Side-chain substitutions in a minibinder against an Enterococcus acetyltransferase

The starting design is a 90-residue minibinder that sets its four-stranded sheet against ribosomal protein S18-alanine N-acetyltransferase from Enterococcus. All structures and outcomes described here are computed predictions, untested by experiment.

Target sequence: MIRKIDEKNTVSKIQFLEEQIIQIYQKMNQAFTHGAPWTLEQFMADLNSTATNYLFLEVQAKLVGFVSYRQILDEIEIDEVLIFKEYQHQGFGYQLMQKFLQEAFEKQGQTIFLEVRQSNLPAIHLYEKCGFKQIAKRKNYYQHPVEDAWIYQYQRED

Starting design: MSEEEKEFVKELVKKIKKLKGLIRGYVLYKDKEGGHESIKIYLKKENFEKLLPEIKELFELAKRENRKAWVEPIEGDLVYVEVRLTKIEQ

A model of the two together, with the target as the first chain:
């Protein structure tokens, strides 16, 4: 399912034309230091997957980034948190994550897991600021270059 | 995810829910290299020996379904137990 949330917390469904998906992929590719980890075909397939959810942040009628995740019952795994390059370093990552967490727990989410490169300090600082806690490290999980994954959990208290 | 895989996930979840309180959680996981989906259980290291019978049961189920399953020790207090949703190719 693909949805967006704006500054006023209005949530709506989105359908993208193929041309729009290509434009989003190009922005996604620019946001990664070494390019997108997925091909355009893989990204299109993931957007159409019934197993994957996308929540885009809209600011001033522009899509600035997204979070993708999978959910079984009350357990959530975040796949990607991405702010497009031209919108980075403006607090939109925190805004996106806060809106995501609120919506997830309104829909009976209880816990959220994610994995992040140990060297990705901006993402780690963002997750810790949002209340995620490191629970483990997965040695040499990432490639090109080889580095550890740090495992984070966010858990709703009663 | 295919309908067959969805049905297998339902069976796995029934078994995993019995482990409540002894695990940190479980997720539908997508491997970044191959894009293969799995159920990943975040097992507390202190409970690993207590849960060996249940882990064996999960592995027997995976074997009957011709699916890969494994244990991965993680630094800290965590052990992953993973069951791949894609069947082993012959």
């Amino acid at each position: 399912m693909i949805r967006k949330i704006d500054e006023k917390n209005t949530v709506s469904k989105i359908q993208f034309l193929e041309e729009q998906i290509i434009q989003i992929y190009q922005k996604m590719n620019q946001a990664f230091t070494h390019g997108a980890p997925w091909t355009l075909e893989q990204f299109m397939a993931d957007l159409n997957s019934t197993a994957t959810n996308y929540l885009f942040l809209e600011v001033q009628a522009k899509l600035v980034g997204f979070v993708s995740y999978r959910q079984i019952l009350d357990e959530i795994e975040i796949d990607e948190v991405l702010i497009f390059k031209e919108y980075q370093h403006q607090g939109f990552g925190y805004q996106l994550m806060q809106k995501f967490l609120q919506e997830a727990f309104e829909k009976q989410g209880q816990t959220i897991f994610l994995e992040v490169r140990q060297s990705n300090l901006p993402a780690i600082h963002l997750y810790e600021k949002c209340g995620f806690k490191q629970i483990a490290k997965r040695k040499n999980y990432y490639q090109h270059p080889v580095e550890d994954a740090w495992i984070y959990q966010y858990q709703r208290e009663d | 995810m295919s309908e067959e895989e969805k049905e297998f996930v339902k069976e796995l979840v029934k078994k995993i829910k019995k482990l409540k309180g002894l695990i940190r959680g479980y997720v539908l996981y997508k491997d970044k290299e191959g894009g293969h989906e799995s159920i990943k259980i975040y097992l507390k290291k202190e409970n690993f020996e207590k849960l060996l019978p249940e882990i064996k049961e999960l592995f027997e189920l995976a074997k009957r379904e011709n699916r890969k399953a494994w244990v991965e020790p993680i630094e800290g207090d965590l052990v992953y137990v993973e069951v791949r949703l894609t069947k082993i190719e012959q």

The binder's first strand runs along the target strand residues R70, I72, E75 and E77. Its other strands and a connecting loop face target F113, E115 and the stretch from I135 to R138, while its first helix reaches target L73.

The first variant, K40M, replaces a second-strand lysine that forms a salt bridge with target E115 and lies near the like-charged R138. In this model, it appears to leave the binder far worse at binding than the starting design. No reliable pose emerges, possibly because neutral methionine cannot pair with the glutamate.

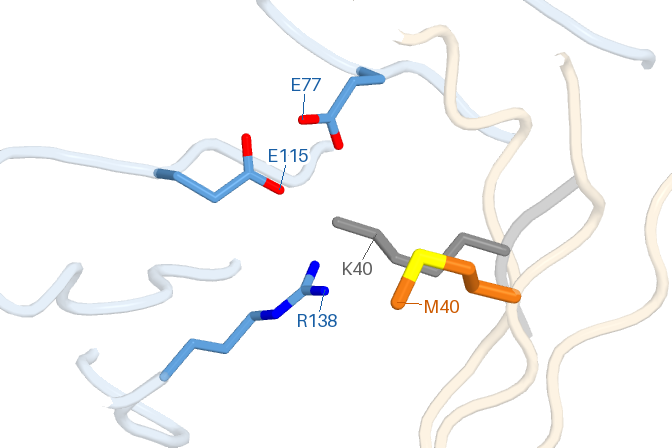
K40M, with the old side chain in gray, the new one in orange, and target E77, E115 and R138 in blue. Throughout, dashed lines are the polar contacts of just the one model drawn; the discussion ignores those that don't recur across predictions.

L78V shortens a fourth-strand leucine that rests on target A136. The predicted effect on affinity is beneficial, and this variant becomes the incumbent. Valine only grazes target I135 and A136, but among other shifts binder K40 gains a salt bridge with target E77. The smaller residue may let the sheet settle more favorably.

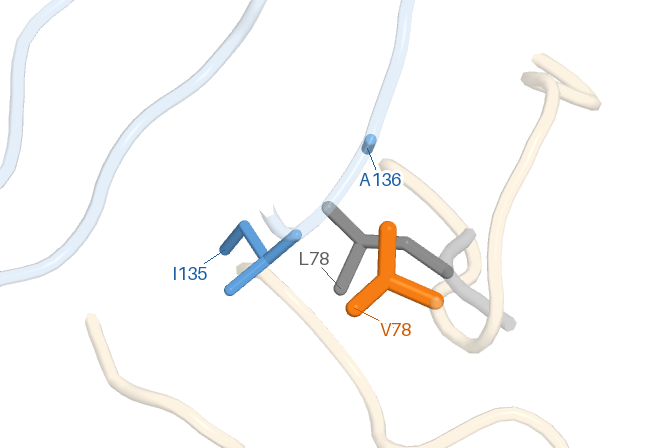
L78V beside target I135 and A136.

R24I alters a first-strand arginine that lies against target I135 and hydrogen-bonds to Q153. The model suggests that it leaves affinity far lower than the incumbent's. The binder cannot be placed with confidence, so the arginine's reach and polar tip may help to position it.

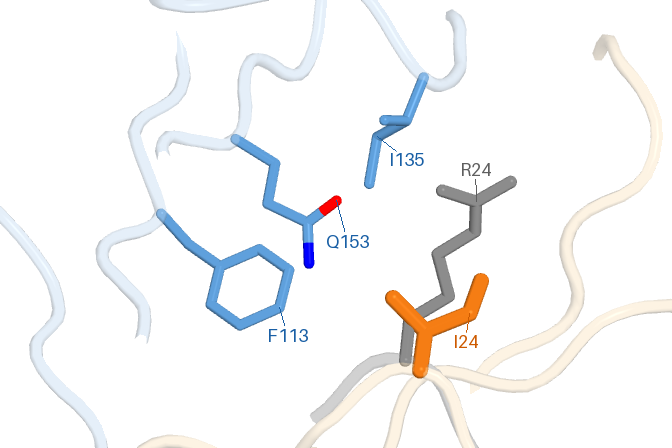
R24I with target F113, I135 and Q153.

Y26V removes a first-strand aromatic ring that contacts target I72 and E75. Predicted binding places it above the incumbent, and it is carried forward with L78V. Valine makes only faint contact with target E75, while binder V13 now meets target L73 and binder Y29 engages target E115. Less bulk here probably helps other residues seat.

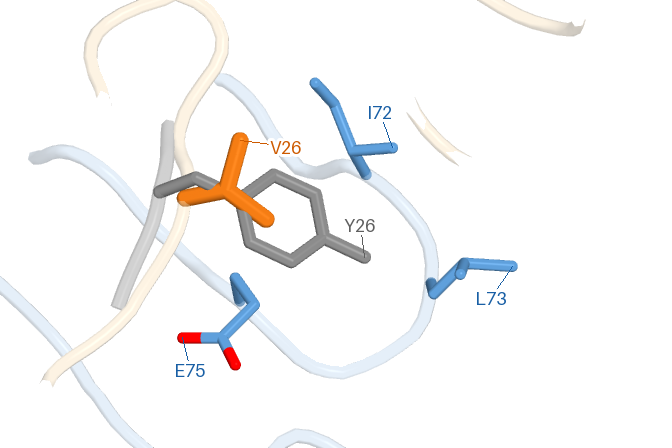
Y26V near target I72, L73 and E75.

L28S puts a small polar residue in place of the first-strand leucine lying against target R70. The modelled binder appears far worse at binding. Serine hardly reaches target R70 and I72, and binder R24 loses target I135 and Q153, although new salt bridges form elsewhere. Leucine's bulk may keep this strand properly seated.

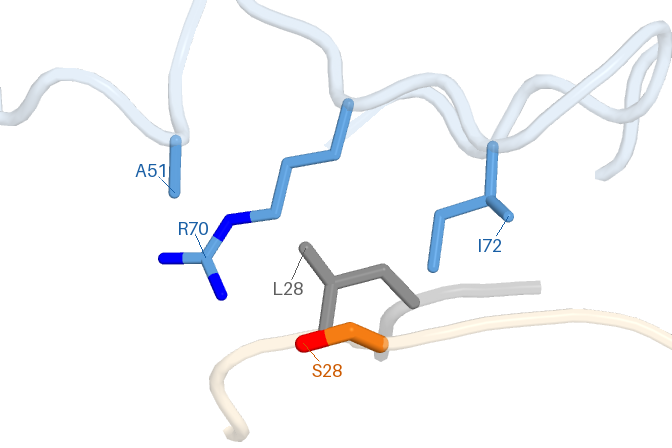
L28S with target A51, R70 and I72.

E72Q neutralizes a third-strand glutamate that packs against target R138 and forms a salt bridge with it. The expected effect on affinity is strongly detrimental. Glutamine merely brushes the arginine. Since the two side chains are similar in size, the lost charge is the likely cause.

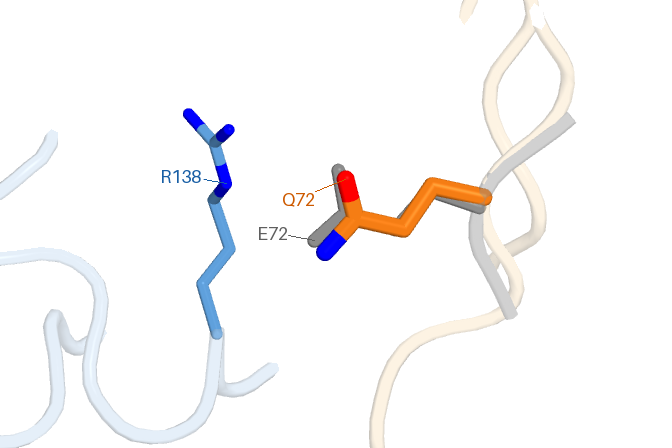
E72Q beside target R138.

L28R gives a positive charge to the position where leucine contacts target R70. The model suggests lower affinity than the incumbent's. The new arginine packs against target A51, R70 and I72, but brings like charges together at R70. Its long chain may preserve packing that serine could not, at the price of repulsion.

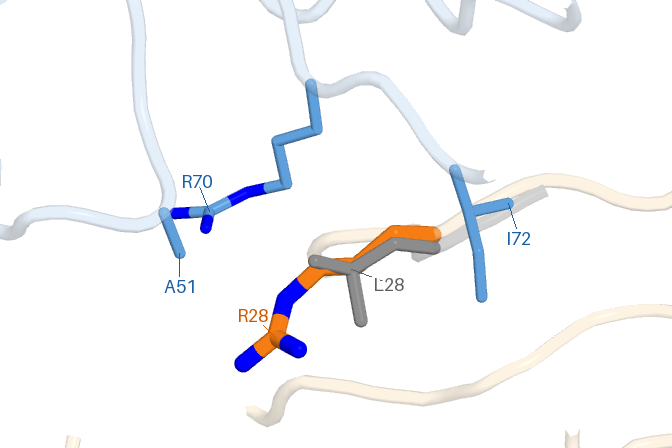
L28R with target A51, R70 and I72.

V26R introduces a long, charged side chain where valine lightly touches target E75. Computed binding falls far below that of the incumbent. The pose shifts, leaving the arginine in marginal contact with target E77 and E115, and binder R24 and V27 lose contacts. Arginine seems hard to accommodate here in the original pose, despite the acids nearby.

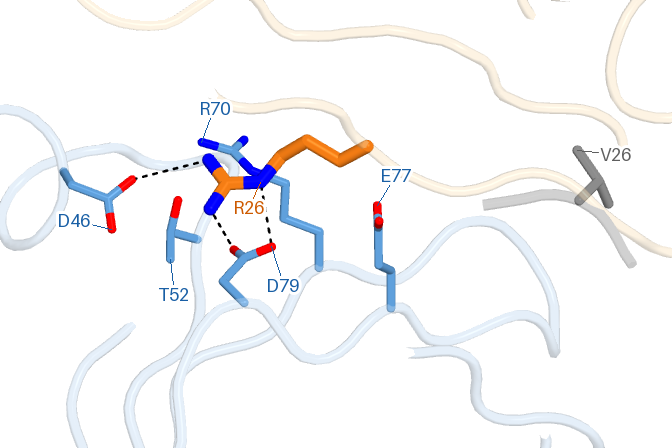
V26R, with the old binder laid onto the new pose, and target D46, T52, R70, E77 and D79.

I74Y enlarges a loop isoleucine that sits on target A136 and R138. In this model, the variant appears to bind less well. Tyrosine keeps both contacts and adds target I151, but the salt bridge from binder E82 to target R138 disappears. The ring may disturb the charge pairing around that arginine.

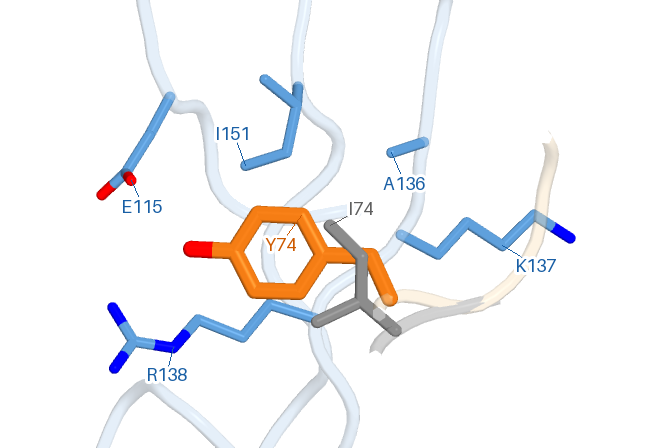
I74Y among target E115, A136, K137, R138 and I151.

K40Y exchanges the lysine paired with target E115 for an aromatic residue. The predicted effect on affinity is severely detrimental. As with methionine, there is no dependable pose to inspect, which is consistent with a need for positive charge here.

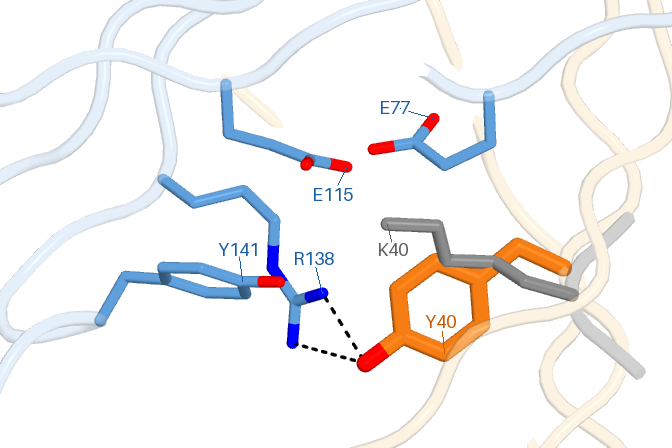
K40Y with target E77, E115, R138 and Y141.

E33D shortens a loop glutamate that touches target Q143 and hydrogen-bonds to its backbone. The model suggests that affinity stays about where it was, and the incumbent is retained. Aspartate makes no lasting contact, and target Y141 loses a hydrogen bond with binder D31 while gaining contact with binder K32. The bond to target Q143 probably contributes little.

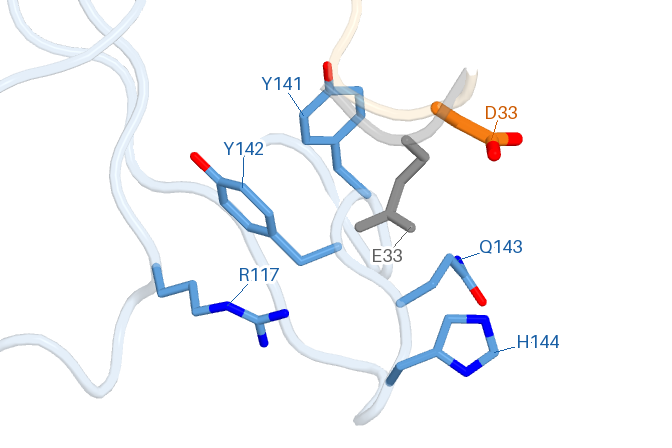
E33D near target R117, Y141, Y142, Q143 and H144.

E37R reverses the charge of a second-strand glutamate that pairs with target R70. The prediction places its binding below the incumbent's. The new arginine finds no stable partner, and the missing salt bridge is the simplest explanation.

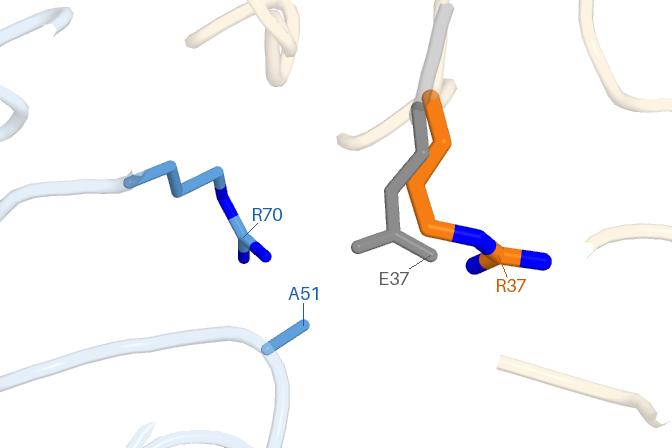
E37R with target A51 and R70.

I74L swaps the loop isoleucine on target A136 and R138 for its isomer. In this model, it appears to leave the binder far better at binding, and it joins L78V+Y26V in the incumbent. Leucine touches the same two residues, so its own contacts do not explain the gain. Binder D77, however, acquires a backbone-to-backbone hydrogen bond with target I135. Moving the side-chain branch away from the backbone may let the loop align with the target strand.

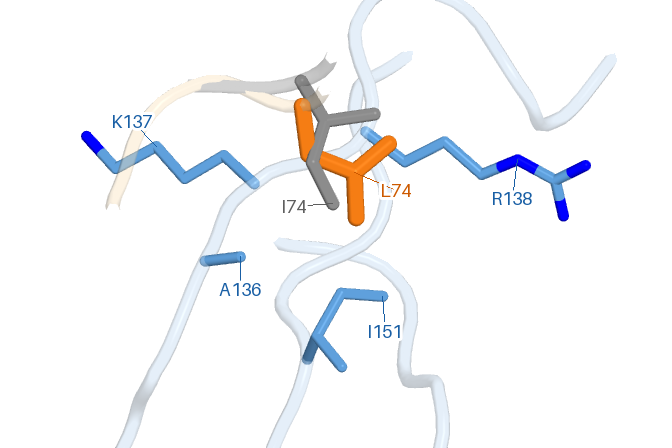
I74L among target A136, K137, R138 and I151.

V13W places a large ring on the first helix, where valine contacts target L73. The computed effect on affinity is strongly detrimental. Tryptophan reaches both I72 and L73 of the target, but binder K20 loses its salt bridge with target D74. The added bulk may displace this edge of the binder.

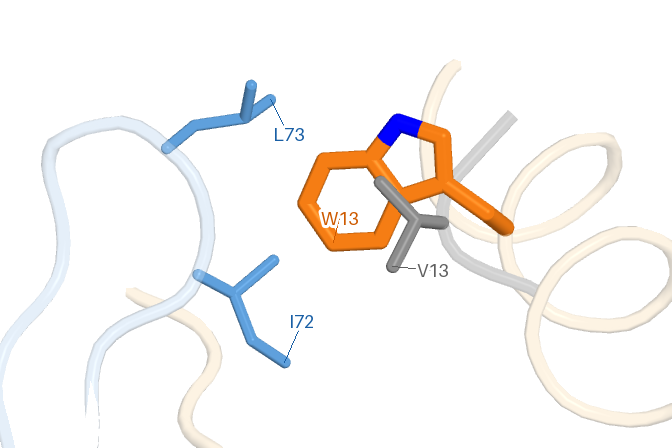
V13W beside target I72 and L73.

R24I is next made in the current incumbent, where the arginine contacts target F113 as well as I135 and Q153. The model suggests that it leaves affinity far lower than before. Isoleucine retains only target F113, and binder Y29 loses its hold on target E115. A short nonpolar residue apparently cannot replace the arginine's combined packing and hydrogen bonding in either background.

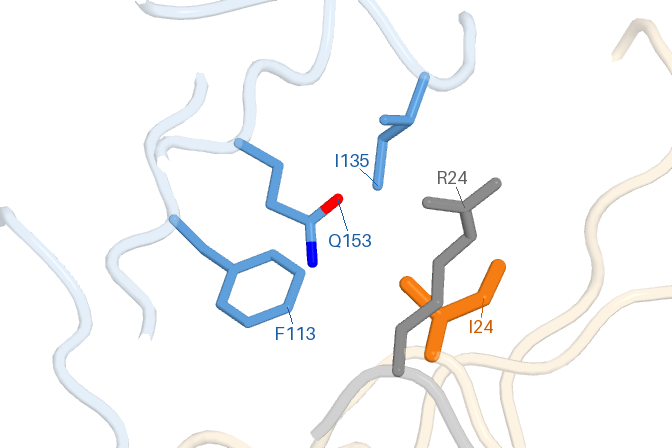
R24I with target F113, I135 and Q153.

Y42F deletes the hydroxyl of a second-strand tyrosine that hydrogen-bonds to target E77 and leans on F113. Predicted binding ranks below the incumbent's. The ring stays on target F113, but target E77 loses both that hydrogen bond and its salt bridge with binder K40. The hydroxyl probably helps to organize this polar cluster.

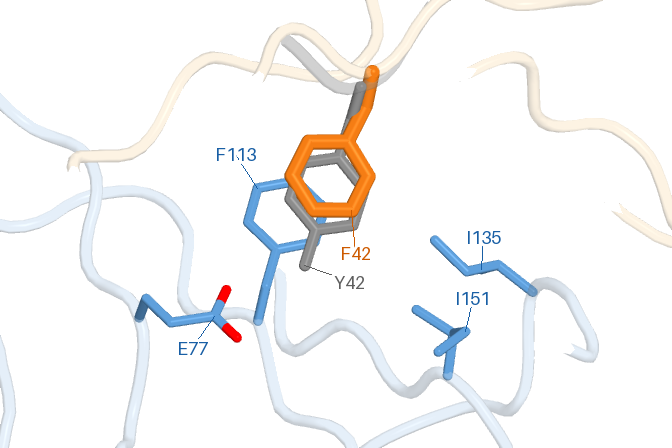
Y42F near target E77, F113, I135 and I151.

V27F enlarges a first-strand valine nestled against target E75, E77 and F113. The modelled variant appears far worse at binding. Phenylalanine keeps these contacts and adds target I76, while binder R24 loses target F113 and Q153. The ring likely crowds a site that valine already fills.

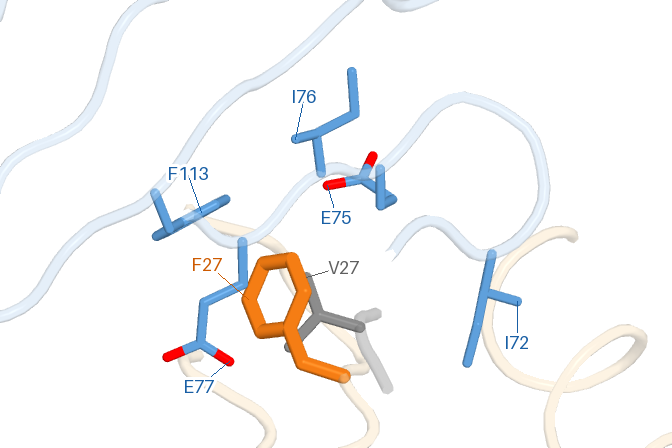
V27F among target I72, E75, I76, E77 and F113.

K40V puts a short, branched residue in place of the lysine, which now bridges target E77 and E115. The expected effect on affinity is detrimental. Valine has no persistent target contact, and binder Y29 loses its hydrogen bond to target E115. All three uncharged replacements fare worse than lysine, pointing to the value of its salt bridges.

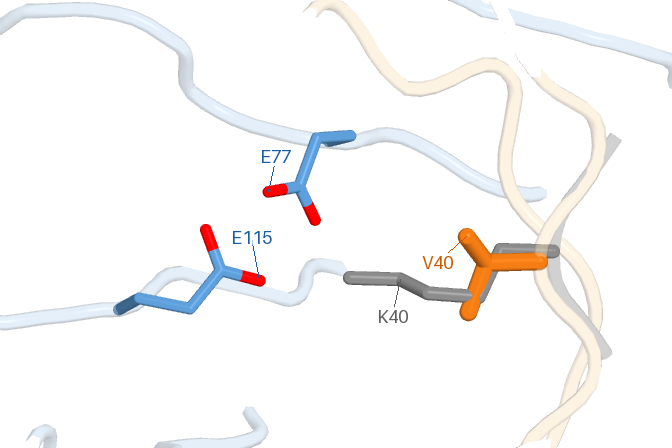
K40V with target E77 and E115.

The best design overall is Y26V+I74L+L78V, which has a confidently modelled interface and is predicted to bind far better than the starting design.

Final design: MSEEEKEFVKELVKKIKKLKGLIRGVVLYKDKEGGHESIKIYLKKENFEKLLPEIKELFELAKRENRKAWVEPLEGDVVYVEVRLTKIEQ

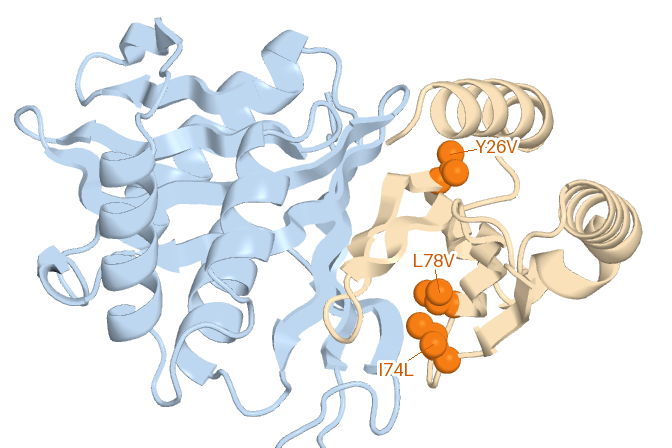
The final complex, with the target in pale blue, the binder in pale orange, and the side chains changed by Y26V+I74L+L78V as orange spheres.

Against this target, the predictions favor a sheet that matches a surface of mixed charge. Binder position 40 calls for a lysine facing target E77 and E115, supported by the hydroxyl of binder Y42. Glutamates at binder positions 37 and 72 suit target R70 and R138, respectively, and binder R24 supplies the reach and hydrogen bonding for target I135 and Q153. Binder position 33 appears less demanding, at least between the two acids.

Around these polar anchors, the predictions favor modest aliphatic side chains: valine at binder positions 13, 26, 27 and 78, and leucine at 28 and 74. They disfavor removing or reversing the paired charges, arginine at 26 or 28, and serine at 28. They also disfavor aromatic rings at 13, 27 and 74, where each ring tried touches more of the target but is accompanied by the loss of a polar interaction elsewhere.